Q: The target is the bacterial mitomycin resistance protein: MATETRQLGDLISVGPAMLRDFEMLGIRSVVQLAEQDPRRMFERLGRKRGQRQDPCVLDTFCAAVAQARNPRLPPEQCQWWYWSRKRKSAK

The starting binder is: GYIFIVRSEGVSFRDWKIQAEDLMRNFSSWNILREPDVHFAWSKDGNNTVSIRYDDGTVYASAASKSLRKIRRYRRIIEDLFDKYGLPRYVLDL

Computed backbone of the complex, before any changes:
Amino acid sequence: MATETRQLGDLISVGPAMLRDFEMLGIRSVVQLAEQDPRRMFERLGRKRGQRQDPCVLDTFCAAVAQARNPRLPPEQCQWWYWSRKRKSAK
Amino acid sequence: GYIFIVRSEGVSFRDWKIQAEDLMRNFSSWNILREPDVHFAWSKDGNNTVSIRYDDGTVYASAASKSLRKIRRYRRIIEDLFDKYGLPRYVLDL
Repeated sequence: MATETRQLGDLISVGPAMLRDFEMLGIRSVVQLAEQDPRRMFERLGRKRGQRQDPCVLDTFCAAVAQARNPRLPPEQCQWWYWSRKRKSAK
Repeated sequence: GYIFIVRSEGVSFRDWKIQAEDLMRNFSSWNILREPDVHFAWSKDGNNTVSIRYDDGTVYASAASKSLRKIRRYRRIIEDLFDKYGLPRYVLDL
């Protein structure tokens, strides 16, 4: 089995602000990220920052965790808008 | 990598369709997926993406790239589009 070689910044949905968010949440590797629940990450980030974050942040967390769990994730699922559509269509 | 999202509210679906096609003309050499509520373009190497989505009166435009130079270019294209159609911008950097 191949060792995980990706860095967090290699993920499509992850830019500098997200890397700072991961640092605040104590997430330092793709392996750690793959273990996370995006909803819990979003709630924890809101508590650490003292305010609810933009829902698009939750959608990017979903895209990032999905990529961490599957290095062959289909391109559409790497996109924040894919997860936004799922969130908005959920009951 | 680098990613941002720009949004504007108070947009009709009819206007979005015009705006979305206008944006995609800048990426005619890329792969383009056109769905009823999103146009999504990606470069042949998969390292660069641009999207424009409609959701209940809101237009979202977004780009991602591994290159700082390229992400700045895509942002300028999207901002010029929003200016062209008189769309106020709210930007989220990620």

A: The structures and binding effects that follow, however plausible, are computed rather than measured.

Q: The first design has D37->K and Y60->V. Binder D37 forms a salt bridge with target R85, and binder Y60 rests against target C56 and W80. Is affinity left intact?

A: No, predicted affinity drops sharply, and no reliable pose emerges. Lysine may repel target R85, and valine may be too short to replace the ring.

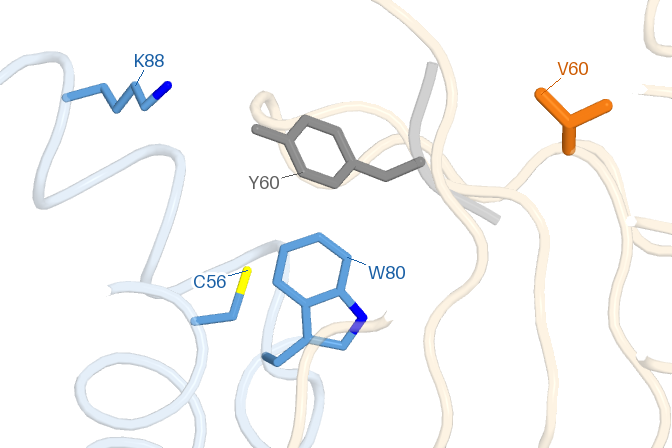
Y60->V overlaid on the parent's pose near target C56, W80 and K88, with the old side chain gray, the new orange and target residues blue. These views use one predicted model apiece and draw its polar contacts as dashes; the text goes by what most predictions agree on, which may be fewer bonds.

Q: Would V38->A, K66->S and L92->V help or hurt? The original residues touch target W81, D10 (faintly) and D54, respectively.

A: Hurt badly, the predictions say. The pose shifts, binder positions 38 and 66 have no stable contact, and V92 only grazes target D54. Binder D37 also loses its salt bridge. Shorter side chains may leave the interface poorly supported.

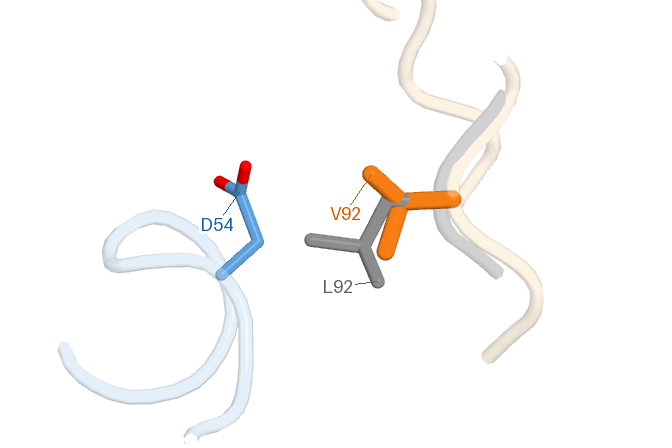
L92->V near target D54, with the old binder overlaid on the new pose.

Q: Is the E35->L, W42->R, R73->E variant a poorer binder than the parent? Binder E35 pairs with target R85; the other two make no lasting contact.

A: No, it is predicted to bind better and becomes the parent. Binder L35 meets target W81, and binder R42 reaches target P75, while E73 stays off the interface. The added packing may outweigh the lost salt bridge.

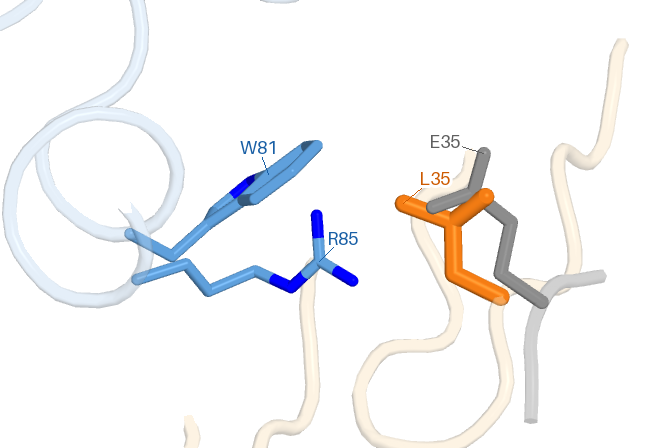
E35->L beside target W81 and R85.

Q: Do I3->L, L35->E and D55->N leave affinity intact? Binder I3 touches target S13, L35 touches target W81, and D55 forms a salt bridge with target K88.

A: No, computed affinity falls steeply. Binder L3 keeps its contact and E35 regains target R85, but neutral N55 cannot form a salt bridge. Binder L94 also loses backbone hydrogen bonds to target G15 and M18. Either loss could matter.

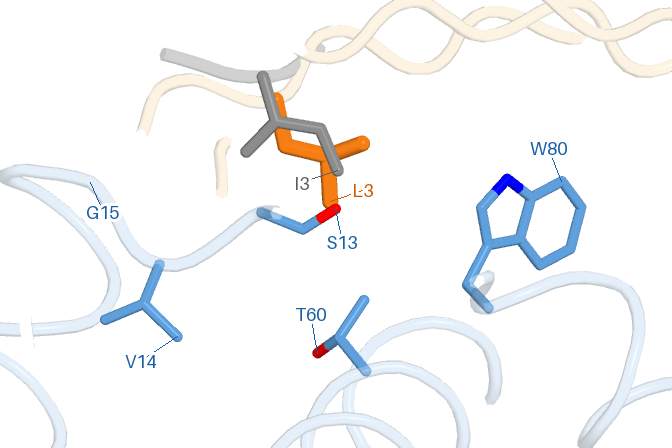
I3->L near target S13, V14 and G15.

Q: Would R7->Q, D55->E and L94->P help or hurt? Binder R7 and D55 pair with target D54 and K88. Binder L94 touches target T60 and bonds to the backbone of target G15, A17 and M18.

A: Hurt greatly, with no dependable pose predicted. Glutamine removes a charge, glutamate lengthens a side chain, and proline restricts the backbone and lacks its amide hydrogen. Any of these might disrupt docking.

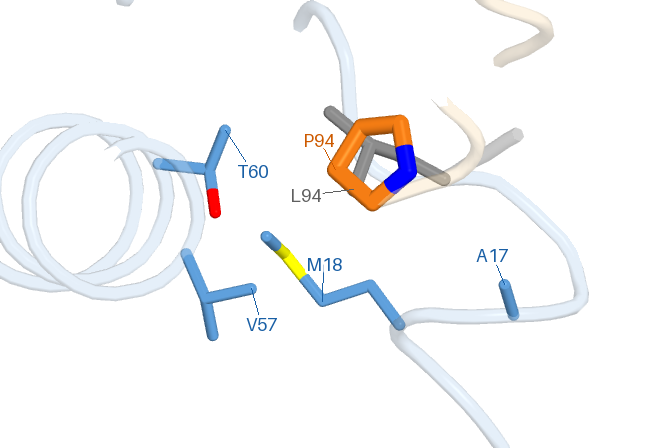
L94->P near target A17, M18 and T60.

Q: Is the I5->V, R7->M, Y60->W design a poorer binder? Binder I5 and Y60 both lie against target C56 and W80, and R7 pairs with target D54.

A: Yes, a far poorer one in the prediction. Binder W60 keeps both partners, but V5 loses target C56 and M7 has no stable contact. The missing salt bridge may contribute, as may binder R53 losing target W80 and W81.

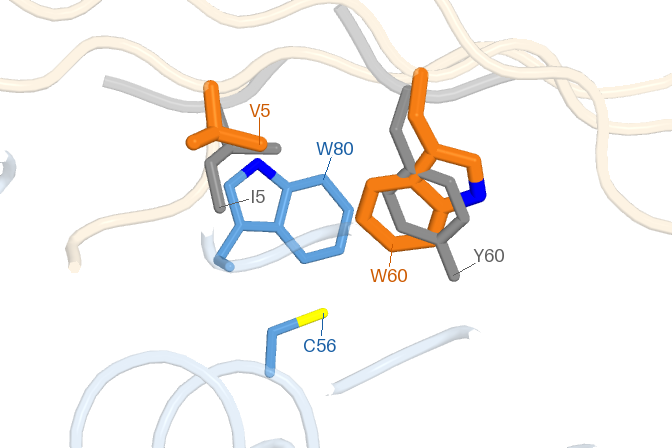
Y60->W and I5->V beside target C56 and W80.

Q: Does affinity survive I5->Y and F40->W? Binder I5 touches target C56 and W80, and binder F40 touches target E76, Q79 and W81.

A: No, predicted affinity drops. Binder W40 adds target P75, and Y5 trades target W80 for a hydrogen bond to target D54. Binder G1 loses its backbone bonds to target G9 and V14, so the larger rings may displace the binder.

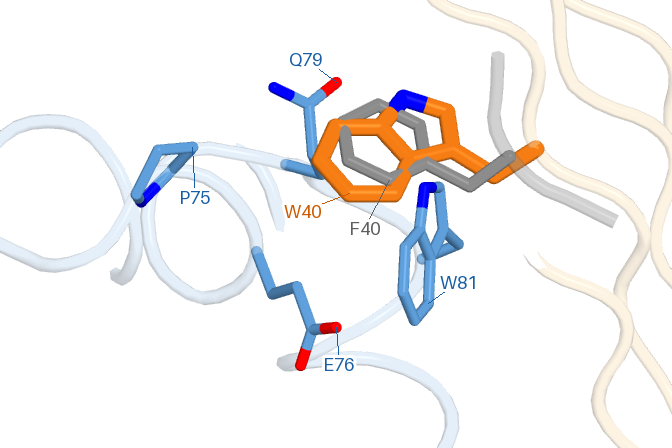
F40->W among target P75, E76, Q79 and W81.

Q: Would D37->Q with Y60->V help or hurt? Binder D37 pairs with target R85, and Y60 covers target C56 and W80.

A: Hurt severely, with no trustworthy pose computed. Glutamine is neutral, so repulsion alone is unlikely to explain both V60 designs. Both remove the salt bridge and the ring, whose effects cannot be separated.

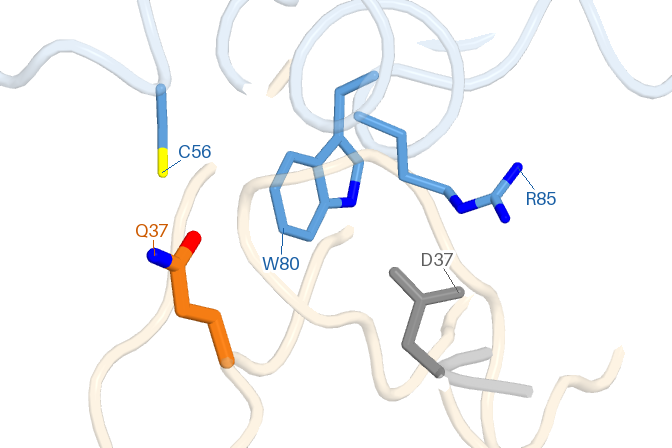
D37->Q overlaid on the parent's pose, with target R85, C56 and W80.

Q: Is the R53->Y, Y74->F variant a poorer binder? Binder R53 touches target W80, W81, S84 and R85 and hydrogen-bonds to that serine. Binder Y74 makes no lasting contact.

A: No, it is predicted to be better and becomes the parent. Binder Y53 keeps those contacts without putting a positive charge beside target R85, a likely benefit. Binder S51 gains a hydrogen bond to target W81. F74 stays off the interface, though an indirect effect is possible.

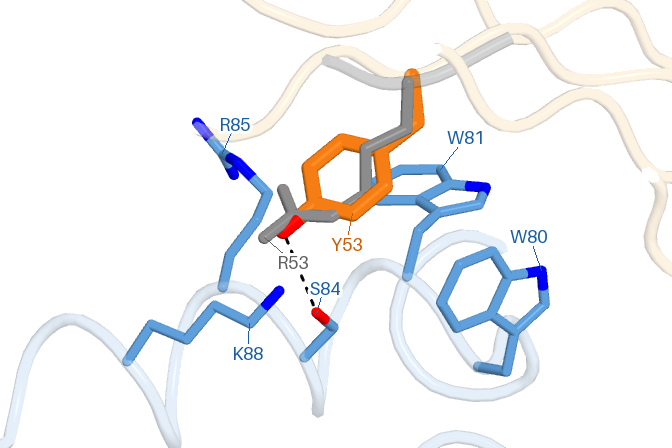
R53->Y beside target W80, W81, S84 and R85.

Q: Do S62->A and L94->F leave affinity intact? Binder S62 hydrogen-bonds to target W80, while L94 touches target T60 and bonds to the target backbone at G15, A17 and M18.

A: No, modelled affinity drops sharply. Binder A62 has no hydroxyl and only brushes target W80. Binder F94 touches target C56 and T60 but keeps just the bond to A17. The lost hydrogen bonds probably matter.

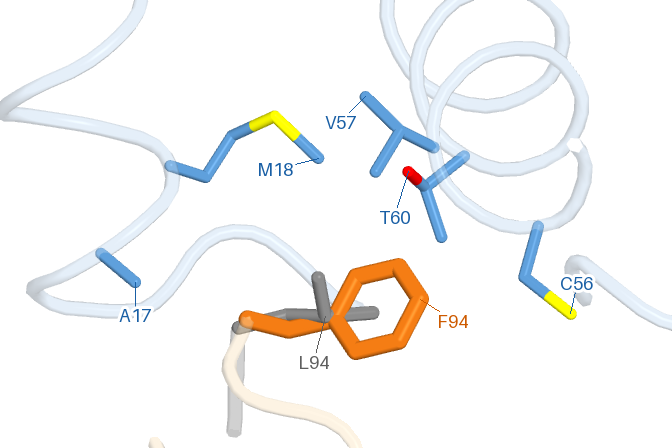
L94->F near target A17, M18, C56 and T60.

Q: Would I3->G and E79->K help or hurt? Binder I3 touches target S13, and binder E79 has no stable contact.

A: Help, by prediction, making this the parent. Neither new residue holds the target, but binder G1 gains backbone bonds to target L11 and G15, and binder L94 reaches target S13. Removing bulk may let both chain ends settle against that loop, although K79 could contribute.

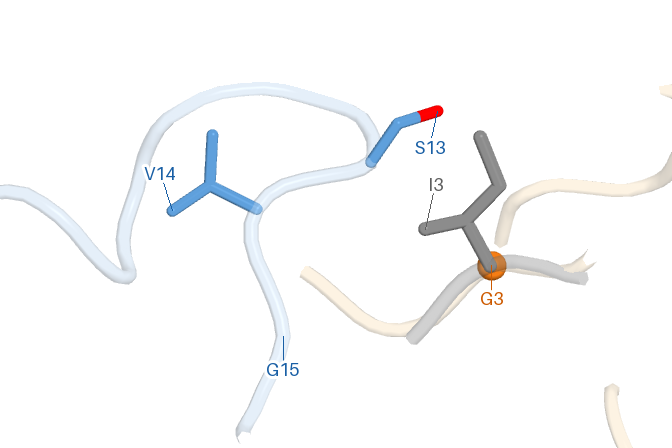
I3->G beside target S13, V14 and G15.

Q: Is the Y90->K, L94->W design a poorer binder? Binder Y90 grazes target D54. Binder L94 touches target S13, M18 and T60 and makes its backbone bonds.

A: Yes, poorer in the prediction. Binder K90 has no lasting contact. Binder W94 touches target S13, T60 and W80 but loses the backbone bonds, perhaps because the ring is too large for leucine's position.

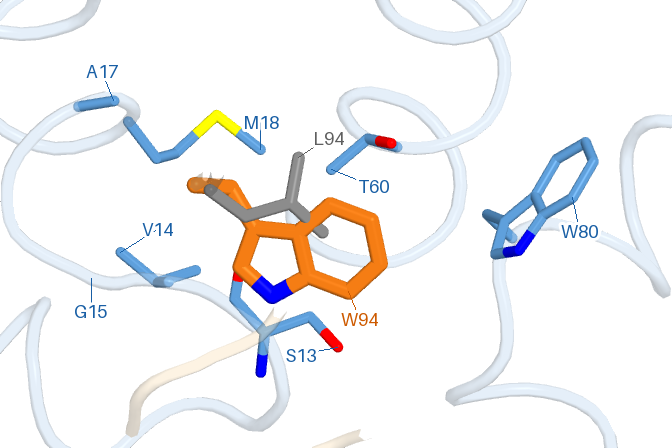
L94->W near target S13, G15, A17, M18, T60 and W80.

Q: Is affinity intact after F40->S and Y53->D? Binder F40 touches target P75, E76, Q79 and W81, and Y53 touches target W80, W81, S84 and R85.

A: No, predicted affinity collapses, leaving no credible pose. Small polar residues probably cannot replace two rings around target W81, even with aspartate's charge complementing target R85.

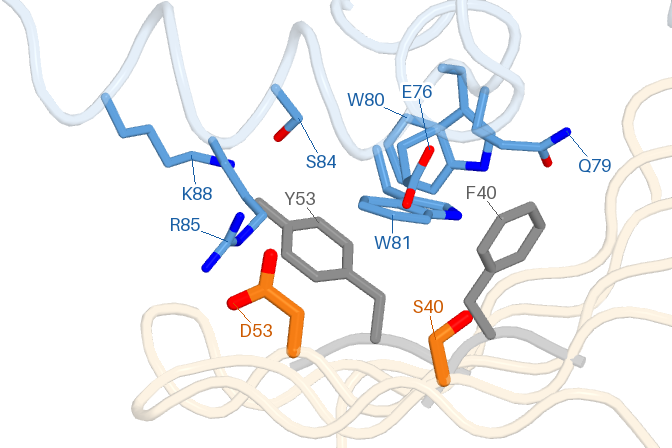
Y53->D and F40->S overlaid on the parent's pose near target E76, W80, W81 and R85.

Q: Would G1->A, S51->A and A64->N help or hurt? Binder G1 bonds to the backbone of target G9, L11, V14 and G15. Binder S51 hydrogen-bonds to target W81, and A64 grazes target I12 and S13.

A: Neither, really; predicted binding is similar and the parent stays. Binder A1 keeps the backbone bonds. A51 loses its hydrogen bond, while N64 gains bonds to target S13 and Q79, possibly compensating.

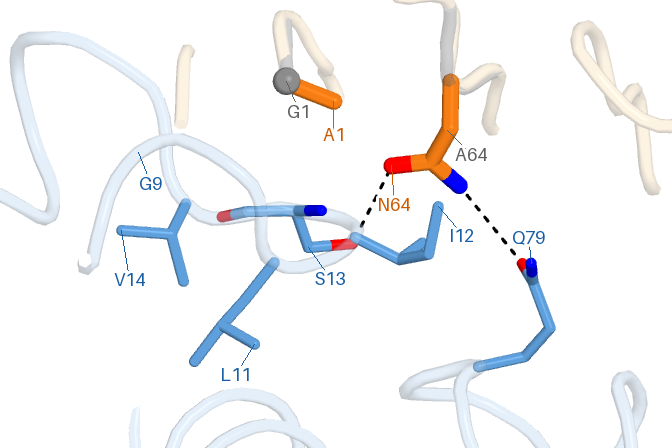
G1->A and A64->N near target G9, L11, S13, V14 and Q79.

Q: Is the G1->V, Y53->W, L94->N variant a poorer binder? Binder G1 and L94 bond to the target backbone, and L94 also touches target S13, M18 and T60. Binder Y53 hydrogen-bonds to target S84.

A: Yes, much poorer as modelled. Binder V1 adds packing but loses target G15, and W53 loses the hydrogen bond. Binder N94 keeps its backbone bonds and adds one to target S13, yet no longer nestles against target M18 and T60. Backbone bonds alone seem insufficient.

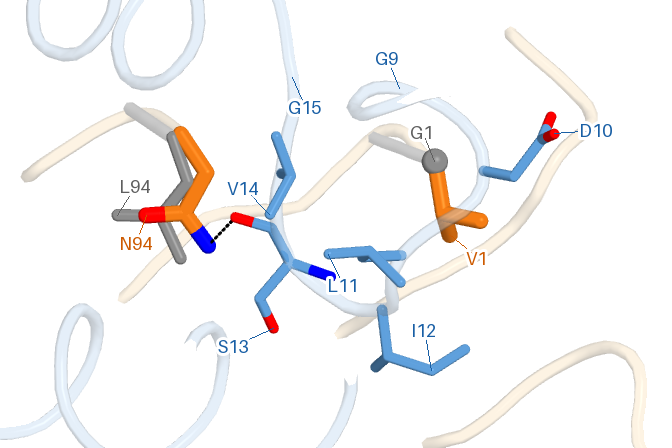
L94->N and G1->V along target residues G9 to G15.

Q: Do L35->G, A64->S and D93->E leave affinity intact? The old residues only graze the target: L35 at W81 and R85, A64 at I12 and S13, and D93 at A17.

A: Yes, predicted affinity is about the same, and the parent stays. Binder G35 loses contact, S64 rests against target S13, and E93 still brushes target A17. These positions seem peripheral, although binder G1 loses its bonds to target L11 and G15.

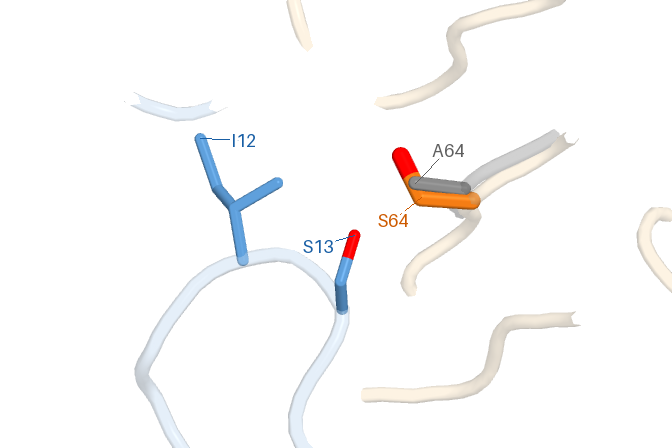
A64->S beside target I12 and S13.

Q: Which design is best overall?

A: The one carrying I3->G, E35->L, W42->R, R53->Y, R73->E, Y74->F and E79->K, predicted to bind far better than the start, with a confidently modelled interface: GYGFIVRSEGVSFRDWKIQAEDLMRNFSSWNILRLPDVHFARSKDGNNTVSIYYDDGTVYASAASKSLRKIREFRRIIKDLFDKYGLPRYVLDL

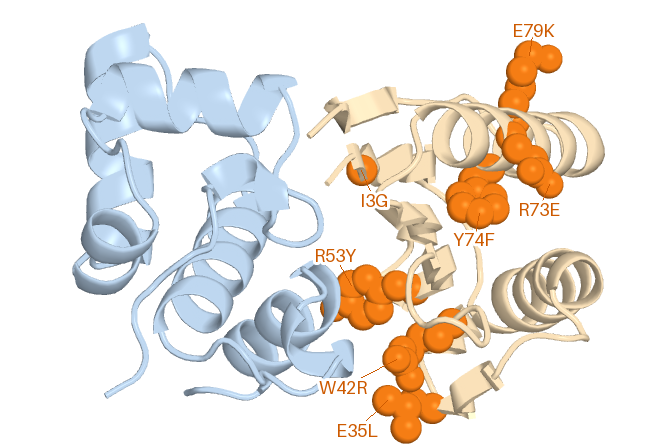
The final complex, with the target pale blue, the binder pale orange and side chains that differ from the start as orange spheres.

Q: What does this target want from a binder?

A: Substitutions always come in groups here, so individual preferences are inferences. The predictions favor enclosing target W80 and W81 with binder aromatics F40, Y53 and Y60, supported by hydrophobic I5 and V38 and the hydroxyl of S62. Around them, they favor salt bridges from binder R7, D37 and D55 to target D54, R85 and K88.

Both binder ends bond to the target backbone between G9 and M18. Favored there are a small residue at binder position 1, glycine at 3 and leucine at 94. Binder positions 35 and 64 appear tolerant. The predictions argue against shrinking the central rings or enlarging them to tryptophan, removing those salt bridges, placing positive charge beside target R85, or making position 94 bulky, polar or proline.